The target is a DM13 domain-containing protein from Cyanobacteriota. Its binding site is a largely hydrophobic patch along an exposed β-strand, bordered by neighbouring strands, loops and both ends of the chain.

Target sequence: MGAFSGTNDHTTSGNVGVAIIAGVGGDLAFQNFTTDAEGELNGYLTINGDLSKQTVDLGPLPAVEGSFNVSFPGDTDISLFDTVVVATGETGVGAARVP

The starting design was an 89-residue minibinder: DELEEILQLIADFIIDQLGINPENRKKFSENFKKAVEDELKEGKDVVIKSGSATLIISPDYDAEELRDEVDDFMAAAAANPSSIYIYAV

Predicted structure:
């Protein structure tokens, strides 16, 4: 379980974990997520929180607070990515490591 | 039958550990069980890993031994919650 820290002067908290069945599919489980950012939020799998490197675009989050799941394709090589970033537009508002 | 019961126990553990939402629980369980059963039928070992905790299911598993190994895995994984990876070798 990774804990969110706020980025770019935002306050973001909550936890996220991952379960992946290789070749079948994966799920990110957000728990007690909250942020002070306004507007639509997008999720990304990243290398060390870096949106300028290779990412997996998870699309718009289904919620902006609380507990929810985000699915991603089973052919995703999650071993390349170690950090979930939540962003508004091009600006990250929170990051959590998922080892 | 006995394998399905053991796999559902593991699936329930993963669901509770990650907090998978109620509307996704049945789908996750069905996908997990099918994936493991399919790989075992092909003669492959299935690895389930959470941090340093590892469970390996072989096609020739002994149900009694596997049950003990599952209990040990769940205890170790619960002590240090981490992401969960399921794959075949």
């Amino acid at each position: 379980m990774g804990a969110f820290s706020g980025t770019n002067d935002h306050t973001t908290s909550g936890n996220v974990g991952v379960a992946i069945i290789a070749g079948v599919g994966g799920d990110l489980a957000f728990q007690n997520f909250t942020t002070d950012a306004e507007g639509e939020l997008n999720g990304y799998l990243t290398i060390n929180g870096d949106l300028s490197k290779q990412t997996v675009d998870l699309g718009p989050l289904p919620a902006v607070e609380g507990s929810f799941n985000v699915s991603f394709p089973g052919d995703t090589d999650i071993s390349l990515f170690d950090t979930v970033v939540v962003a508004t537009g091009e600006t990250g508002v929170g990051a959590a490591r998922v080892p | 039958d006995e394998l399905e019961e053991i796999l559902q126990l593991i699936a329930d553990f993963i669901i509770d550990q990650l907090g998978i939402n109620p509307e996704n629980r049945k789908k996750f369980s069905e996908n997990f069980k099918k994936a493991v059963e399919d790989e075992l039928k092909e003669g492959k070992d299935v690895v389930i890993k959470s941090g340093s905790a590892t469970l390996i299911i072989s096609p020739d598993y002994d149900a009694e031994e596997l049950r003990d190994e599952v209990d040990d895995f769940m205890a170790a994984a619960a002590a240090n919650p981490s992401s969960i990876y399921i794959y075949a070798v």

All structures and binding outcomes here came from computation, not experiment.

At the start, the binder's third strand paired with the target: Ile84 and Ile86 made backbone hydrogen bonds to target Val18, Ile20 and Ala22, while Tyr85 lay against target Ile20, Ile78 and Pro99. From the binder's helices, Leu18 covered target Gly17 to Ala19, and Phe28 touched target Ala19. Each round mutated the binder and was compared with the baseline, the best design up to that point.

## Round 1: N21P/I57V/I84A

N21P/I57V/I84A ranked far lower than the starting design, with no reliable binding mode predicted. Binder Asn21 had hydrogen-bonded to target Asn69, Ile57 had no consistent contact, and Ile84 belonged to the pairing strand. Alanine favours strands less than isoleucine does and may have loosened the pairing, though this round could not separate the mutations.

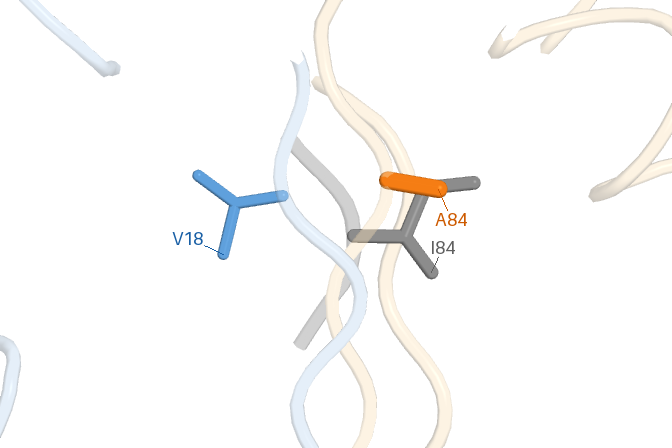
I84A beside target Val18, with the old side chain gray, the new one orange and target residues blue. Each close-up shows one of several predicted models, with close polar atoms joined by dashes; the text counts only contacts that most of the models share.

## Round 2: I20R/F32P/Y85E

With I20R/F32P/Y85E, the design ranked far lower and had no dependable placement on the target. Binder Ile20 and Phe32 had only grazed target Asn69 and Ile21, respectively. Proline could have disrupted the second helix, and glutamate put a charge where Tyr85 had met nonpolar target residues.

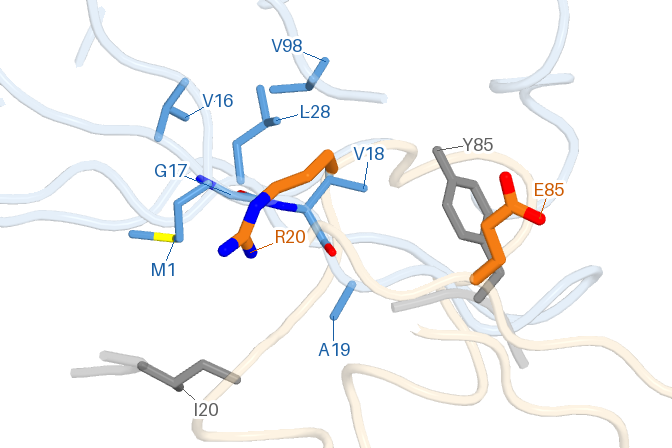
Y85E and I20R, laid onto the earlier design's pose, with target residues including Val16, Val18 and Val98.

## Round 3: F32W/A35H/I86Y

F32W/A35H/I86Y also ranked far lower, leaving the complex uncertain. Binder Phe32 and Ala35, in the second helix, and Ile86, in the pairing strand, had all been near target Ile21. Enlarging all three may have crowded that spot.

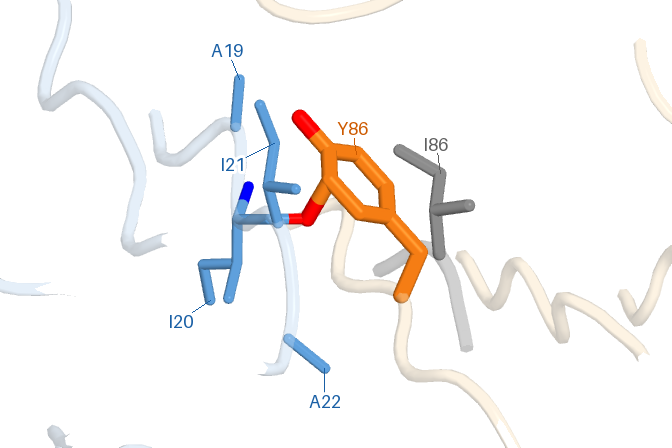
I86Y beside target Ala19, Ile20, Ile21 and Ala22.

## Round 4: I14W

I14W alone ranked far lower. Binder Ile14, in the first helix, had only brushed target Ala19, yet the mutant had no credible docked position. Perhaps tryptophan was too bulky for the space between the helix and the target strand.

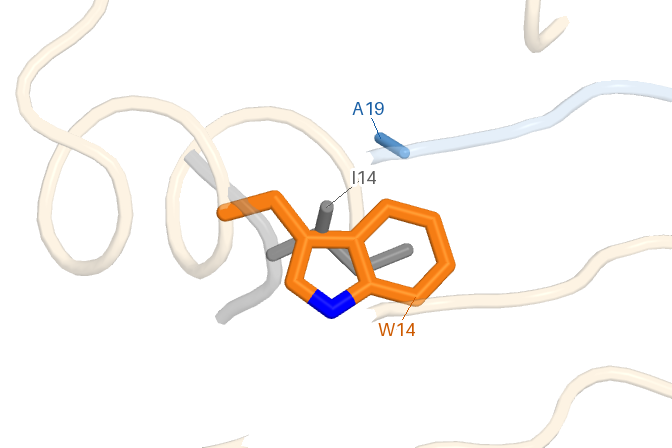
I14W near target Ala19.

## Round 5: I14L/Q17W/S83V

The I14L/Q17W/S83V variant ranked far lower, again without a trustworthy complex. In the binder's first helix, Ile14 had been marginally in contact with target Ala19, and Gln17 with target Met1 and Gln31. Valine at binder position 83 could not supply serine's side-chain hydrogen bond to the target Val18 backbone, but the cause remained unclear.

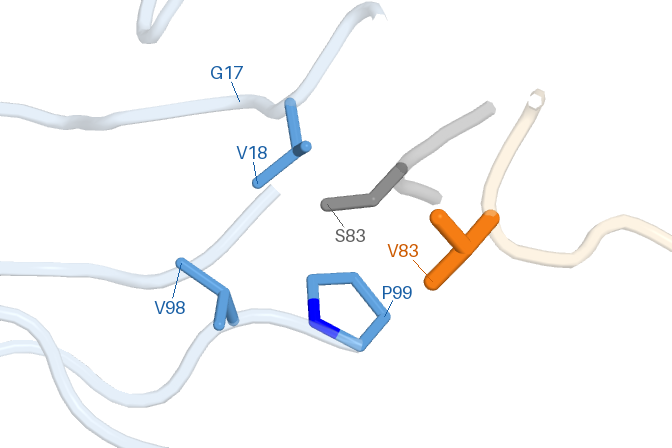
S83V with target Gly17, Val18, Val98 and Pro99.

## Round 6: L18V/S83M/Y85I

L18V/S83M/Y85I ranked far higher and became the baseline. Binder Val18 still covered target Gly17 to Ala19, while the backbone hydrogen bond to target Gln31 shifted to binder Gly19. Met83 gave up serine's hydrogen bond but reached beyond target Val18 to Ile78 and Val98. Binder Ile85 kept target Ile20 and Ile78, losing Pro99. Binder Phe28 now met target Ile21, and binder Asn21 met target Phe68.

Methionine's flexible, nonpolar side chain plausibly suited that hydrophobic cluster, and isoleucine suits a strand, but the gain belonged to the three mutations together.

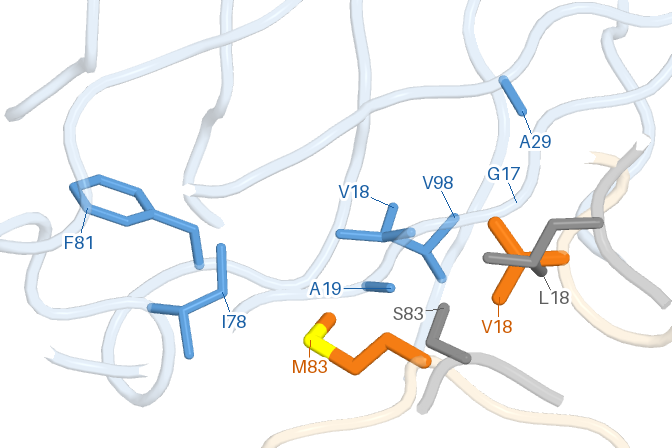
L18V and S83M among target residues including Val18, Ala19, Ile78 and Val98.

## Round 7: N24Y/F28I

N24Y/F28I ranked far lower than the new baseline, and no convincing complex emerged. Both mutations were in the binder's second helix, where Asn24 had skimmed target Asn69 and Phe28 had rested on target Ile21. Losing the flat ring may have left a gap, or the added tyrosine may not have fitted.

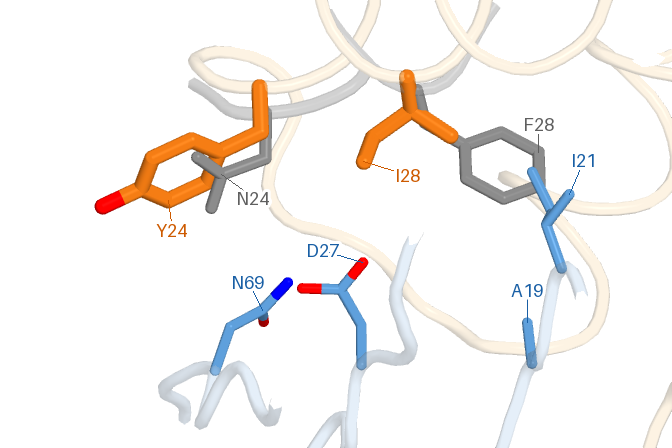
F28I and N24Y with target Ala19, Ile21, Asp27 and Asn69.

## Round 8: P81D/S82N/I86K

After P81D/S82N/I86K, the design ranked far lower and its position was unresolved. In the binder loop before the pairing strand, Pro81 had been near target Met1, and Ser82 had hydrogen-bonded to the target Pro99 backbone. Lysine replaced binder Ile86's nonpolar surface against target Ile21, a likely cost, although the loop mutations may also have mattered.

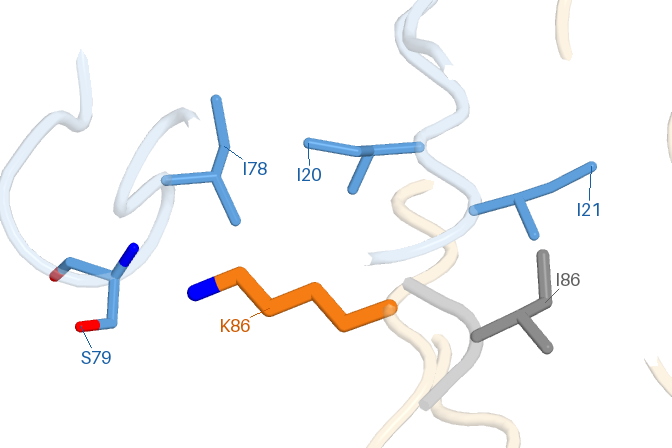
I86K, laid onto the earlier design's pose, with target Ile20, Ile21, Ile78 and Ser79.

## Round 9: V18Y

On its own, V18Y ranked far lower. Valine had sat snugly over target Gly17 to Ala19, whereas tyrosine made only glancing contacts with target Met1, Gly17, Val18 and Ala29. New contacts from binder Asn21 to target Asn69 and binder Ile84 to target Ala19 did not compensate. This shallow surface seemed to accommodate leucine or valine better than a large ring.

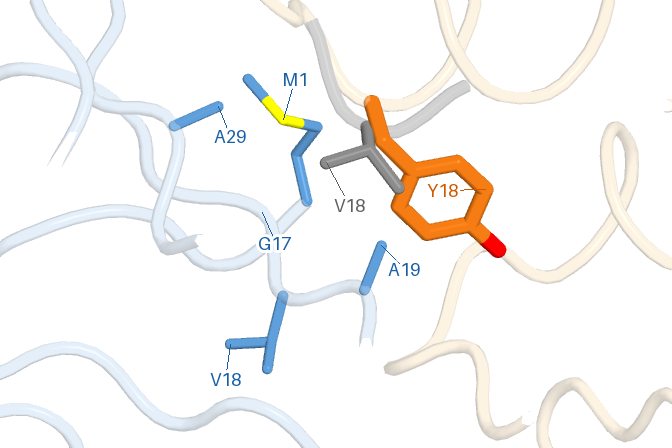
V18Y with target Met1, Gly17, Val18, Ala19 and Ala29.

## Round 10: I84A

I84A, now tested alone, ranked far lower. The backbone hydrogen bonds to target Val18 and Ile20 gave way to faint contact with target Val18 and Ala19. Binder Ser82 lost its bond to target Pro99, and Met83 slid from target Ile78 and Val98 toward Pro99. Although Ile84 had bonded through its backbone, its branched side chain apparently held the strand in place.

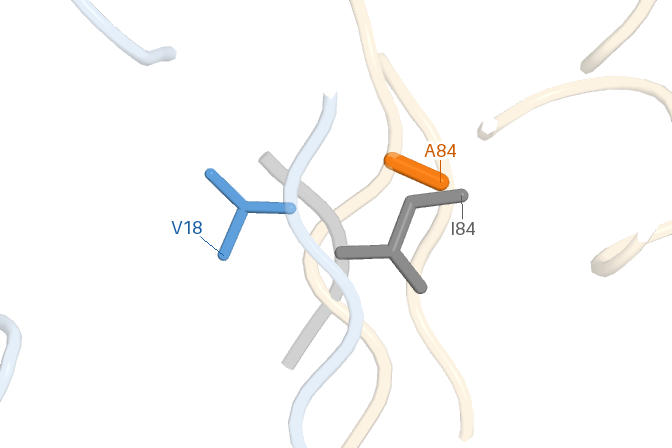
I84A next to target Val18.

## Round 11: D60N

D60N ranked higher and was carried forward. Neither aspartate nor asparagine at this binder loop position made lasting contact with the target, though binder Asn21 gained a hydrogen bond to target Gln31. Removing a negative charge might have helped against an acidic target, but the contacts offered no direct explanation.

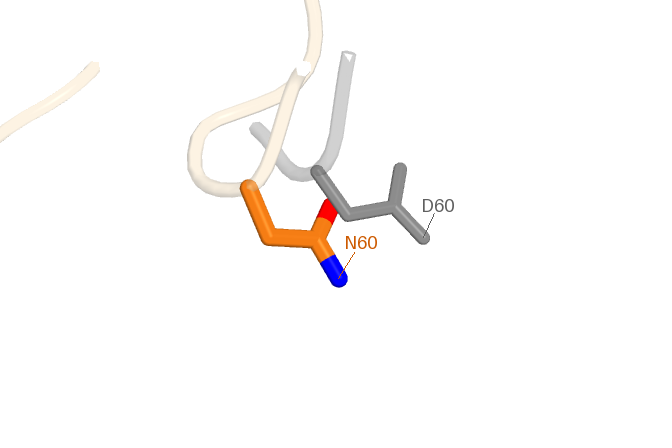
D60N, with no target residue close enough to be drawn.

## Round 12: N31R

N31R ranked lower. Binder Asn31, in the second helix, had lightly touched target Ile21 and Val24, and arginine formed a salt bridge with target Asp27. Binder Asn24 also gained a hydrogen bond to target Asn69. However, binder Phe28, Ser82 and Met83 lost their respective contacts with target Ile21, Pro99 and Ile78. The new polar interactions appeared not to repay those losses.

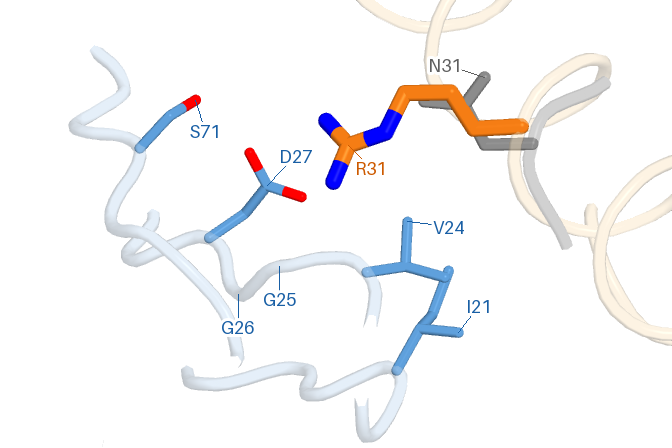
N31R with target residues including Ile21, Val24 and Asp27.

## Round 13: S29A/E37S/E39W

S29A/E37S/E39W ranked higher, giving the next baseline. None of these second-helix positions had been in regular contact with the target, and Ala29 and Ser37 stayed clear, but Trp39 reached target Ile21. Binder Asn31 also settled against target Val24, and Ile85 against target Ser79. Extra hydrophobic cover was a plausible benefit, though the removal of two negative charges or alanine's preference for helices could have contributed.

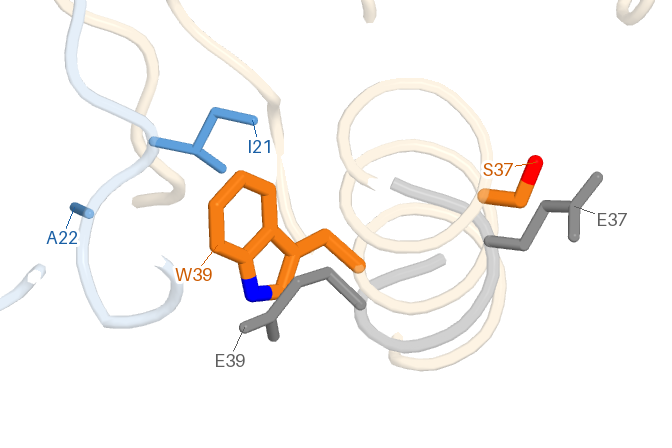
E39W and E37S with target Ile21 and Ala22.

## Round 14: N31L/S82R/M83E

The combination N31L/S82R/M83E ranked far lower. Binder Leu31 kept the contact with target Val24, while Arg82 leaned on target Pro99 without serine's hydrogen bond. Glu83 retained target Val18 and the backbone bond that Met83 had by then formed with target Pro99, but lost target Ile78 and Val98. Binder Ile85 also left target Ser79. A carboxylate was probably a poor match for the nonpolar cluster.

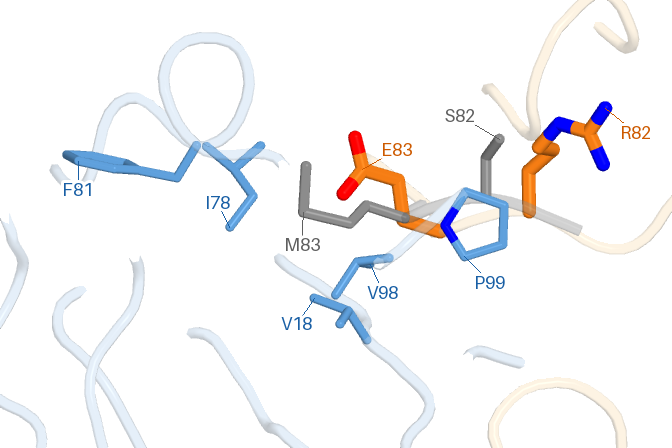
M83E and S82R with target Val18, Ile78, Phe81, Val98 and Pro99.

## Round 15: L55G/M83P/I85Y

L55G/M83P/I85Y ranked far lower as well. Binder Pro83 touched target Val18, Val98 and Pro99 but missed Ile78, and the backbone bond to Pro99 vanished, consistent with proline's lack of an amide hydrogen. Binder Tyr85 kept target Ile20 and Ile78 but lost Ser79. Position 55 stayed out of the interface, although glycine there may have destabilized the binder's second strand.

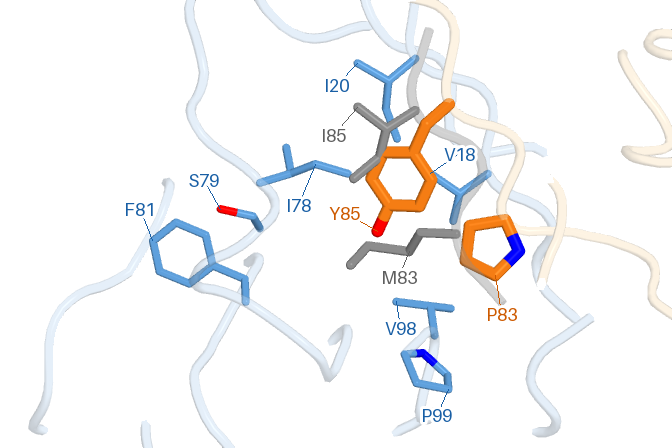
M83P and I85Y with target residues including Val18, Ile20, Ile78 and Pro99.

## Round 16: F28Y

F28Y added just a hydroxyl, yet ranked far lower. The ring still met target Ile21, and binder Asn24 gained a hydrogen bond to target Asn69, but binder Asn31 lost target Val24 and binder Ile85 lost target Ile20 and Ser79. Accommodating the polar group may have shifted the binder.

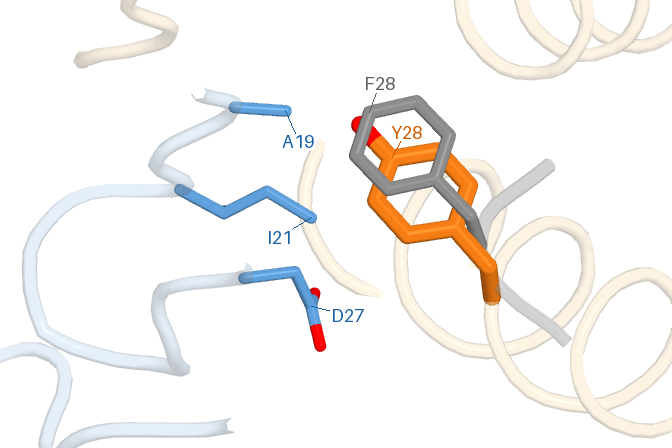
F28Y with target Ala19, Ile21 and Asp27.

## Round 17: F28L/I85K

The pair F28L/I85K ranked lower. Binder Leu28 only grazed target Ile21 and Asp27, suggesting that it filled the space less well than phenylalanine. Binder Lys85 lost target Ser79 but kept Ile20 and Ile78, presumably through its hydrocarbon stem. The hydrogen bond from binder Asn24 to target Asn69 appeared again without rescuing the design.

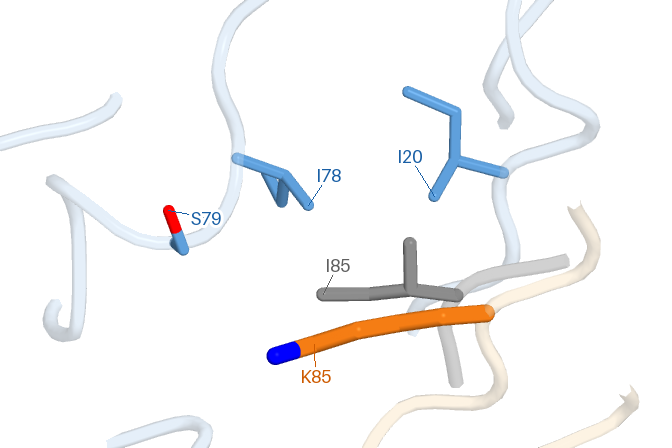
I85K with target Ile20, Ile78 and Ser79.

## Round 18: N21P/D45T

N21P/D45T ranked higher and was kept. Binder Pro21 stayed against target Phe68 and Asn69 without asparagine's hydrogen bond to the target Ser67 backbone, and binder Gly19 lost its bond to target Gln31. Binder Pro81 gained contact with target Met1, and Met83 with target Phe81. Thr45, in the binder's first strand, remained outside the interface.

Proline may have stiffened the loop, or losing another negative charge may have helped. N21P had also been in round 1, but alongside I84A, which later proved costly alone.

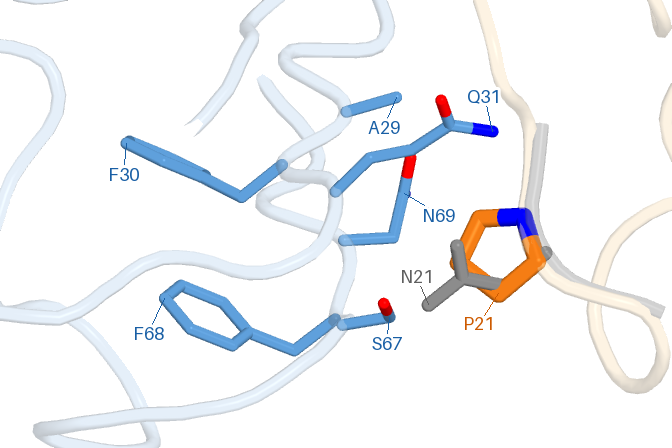
N21P with target residues including Gln31, Ser67, Phe68 and Asn69.

## What the predictions favor

The round 18 design was the best overall, ranking far higher than the start, with a confidently predicted interface. It carried L18V/N21P/S29A/E37S/E39W/D45T/D60N/S83M/Y85I.

Final sequence: DELEEILQLIADFIIDQVGIPPENRKKFAENFKKAVSDWLKEGKTVVIKSGSATLIISPNYDAEELRDEVDDFMAAAAANPSMIIIYAV

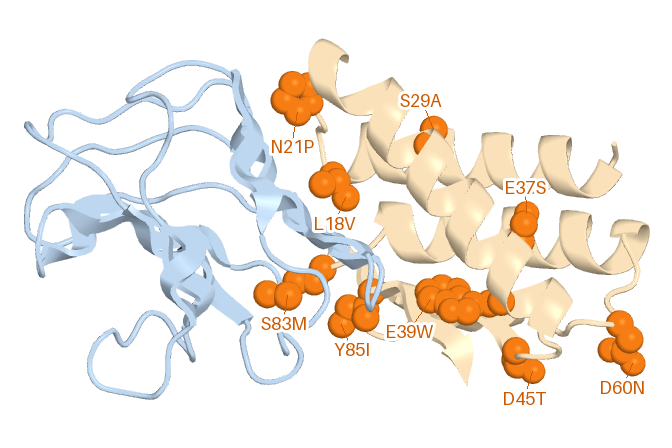
The whole final complex, with the target pale blue, the binder pale orange and side chains that differ from the start as orange spheres.

The predictions favor a binder strand paired with target Val18 to Ala22 and surrounded by well-fitted hydrophobic side chains. Binder Ile84 and Ile86 carried that pairing, with Ile85 against target Ile20 and Ile78. Just before them, binder position 83 suited a long nonpolar residue reaching target Val18, Ile78, Phe81 and Val98, while its backbone and Ser82 hydrogen-bonded to target Pro99.

Elsewhere on the binder, they favor a compact aliphatic residue at 18, phenylalanine at 28 and tryptophan at 39, the last two meeting target Ile21. Proline at 21 and fewer acidic residues outside the interface accompanied gains, although only D60N was tested alone.

The clearest things to avoid were tryptophan at binder position 14, tyrosine at 18 or 28, and alanine at 84. Charges at 83, 85 or 86 and proline at 83 appeared only in lower-ranked combinations. Even a new salt bridge, from arginine at 31, was not favored when it came at the expense of hydrophobic contacts.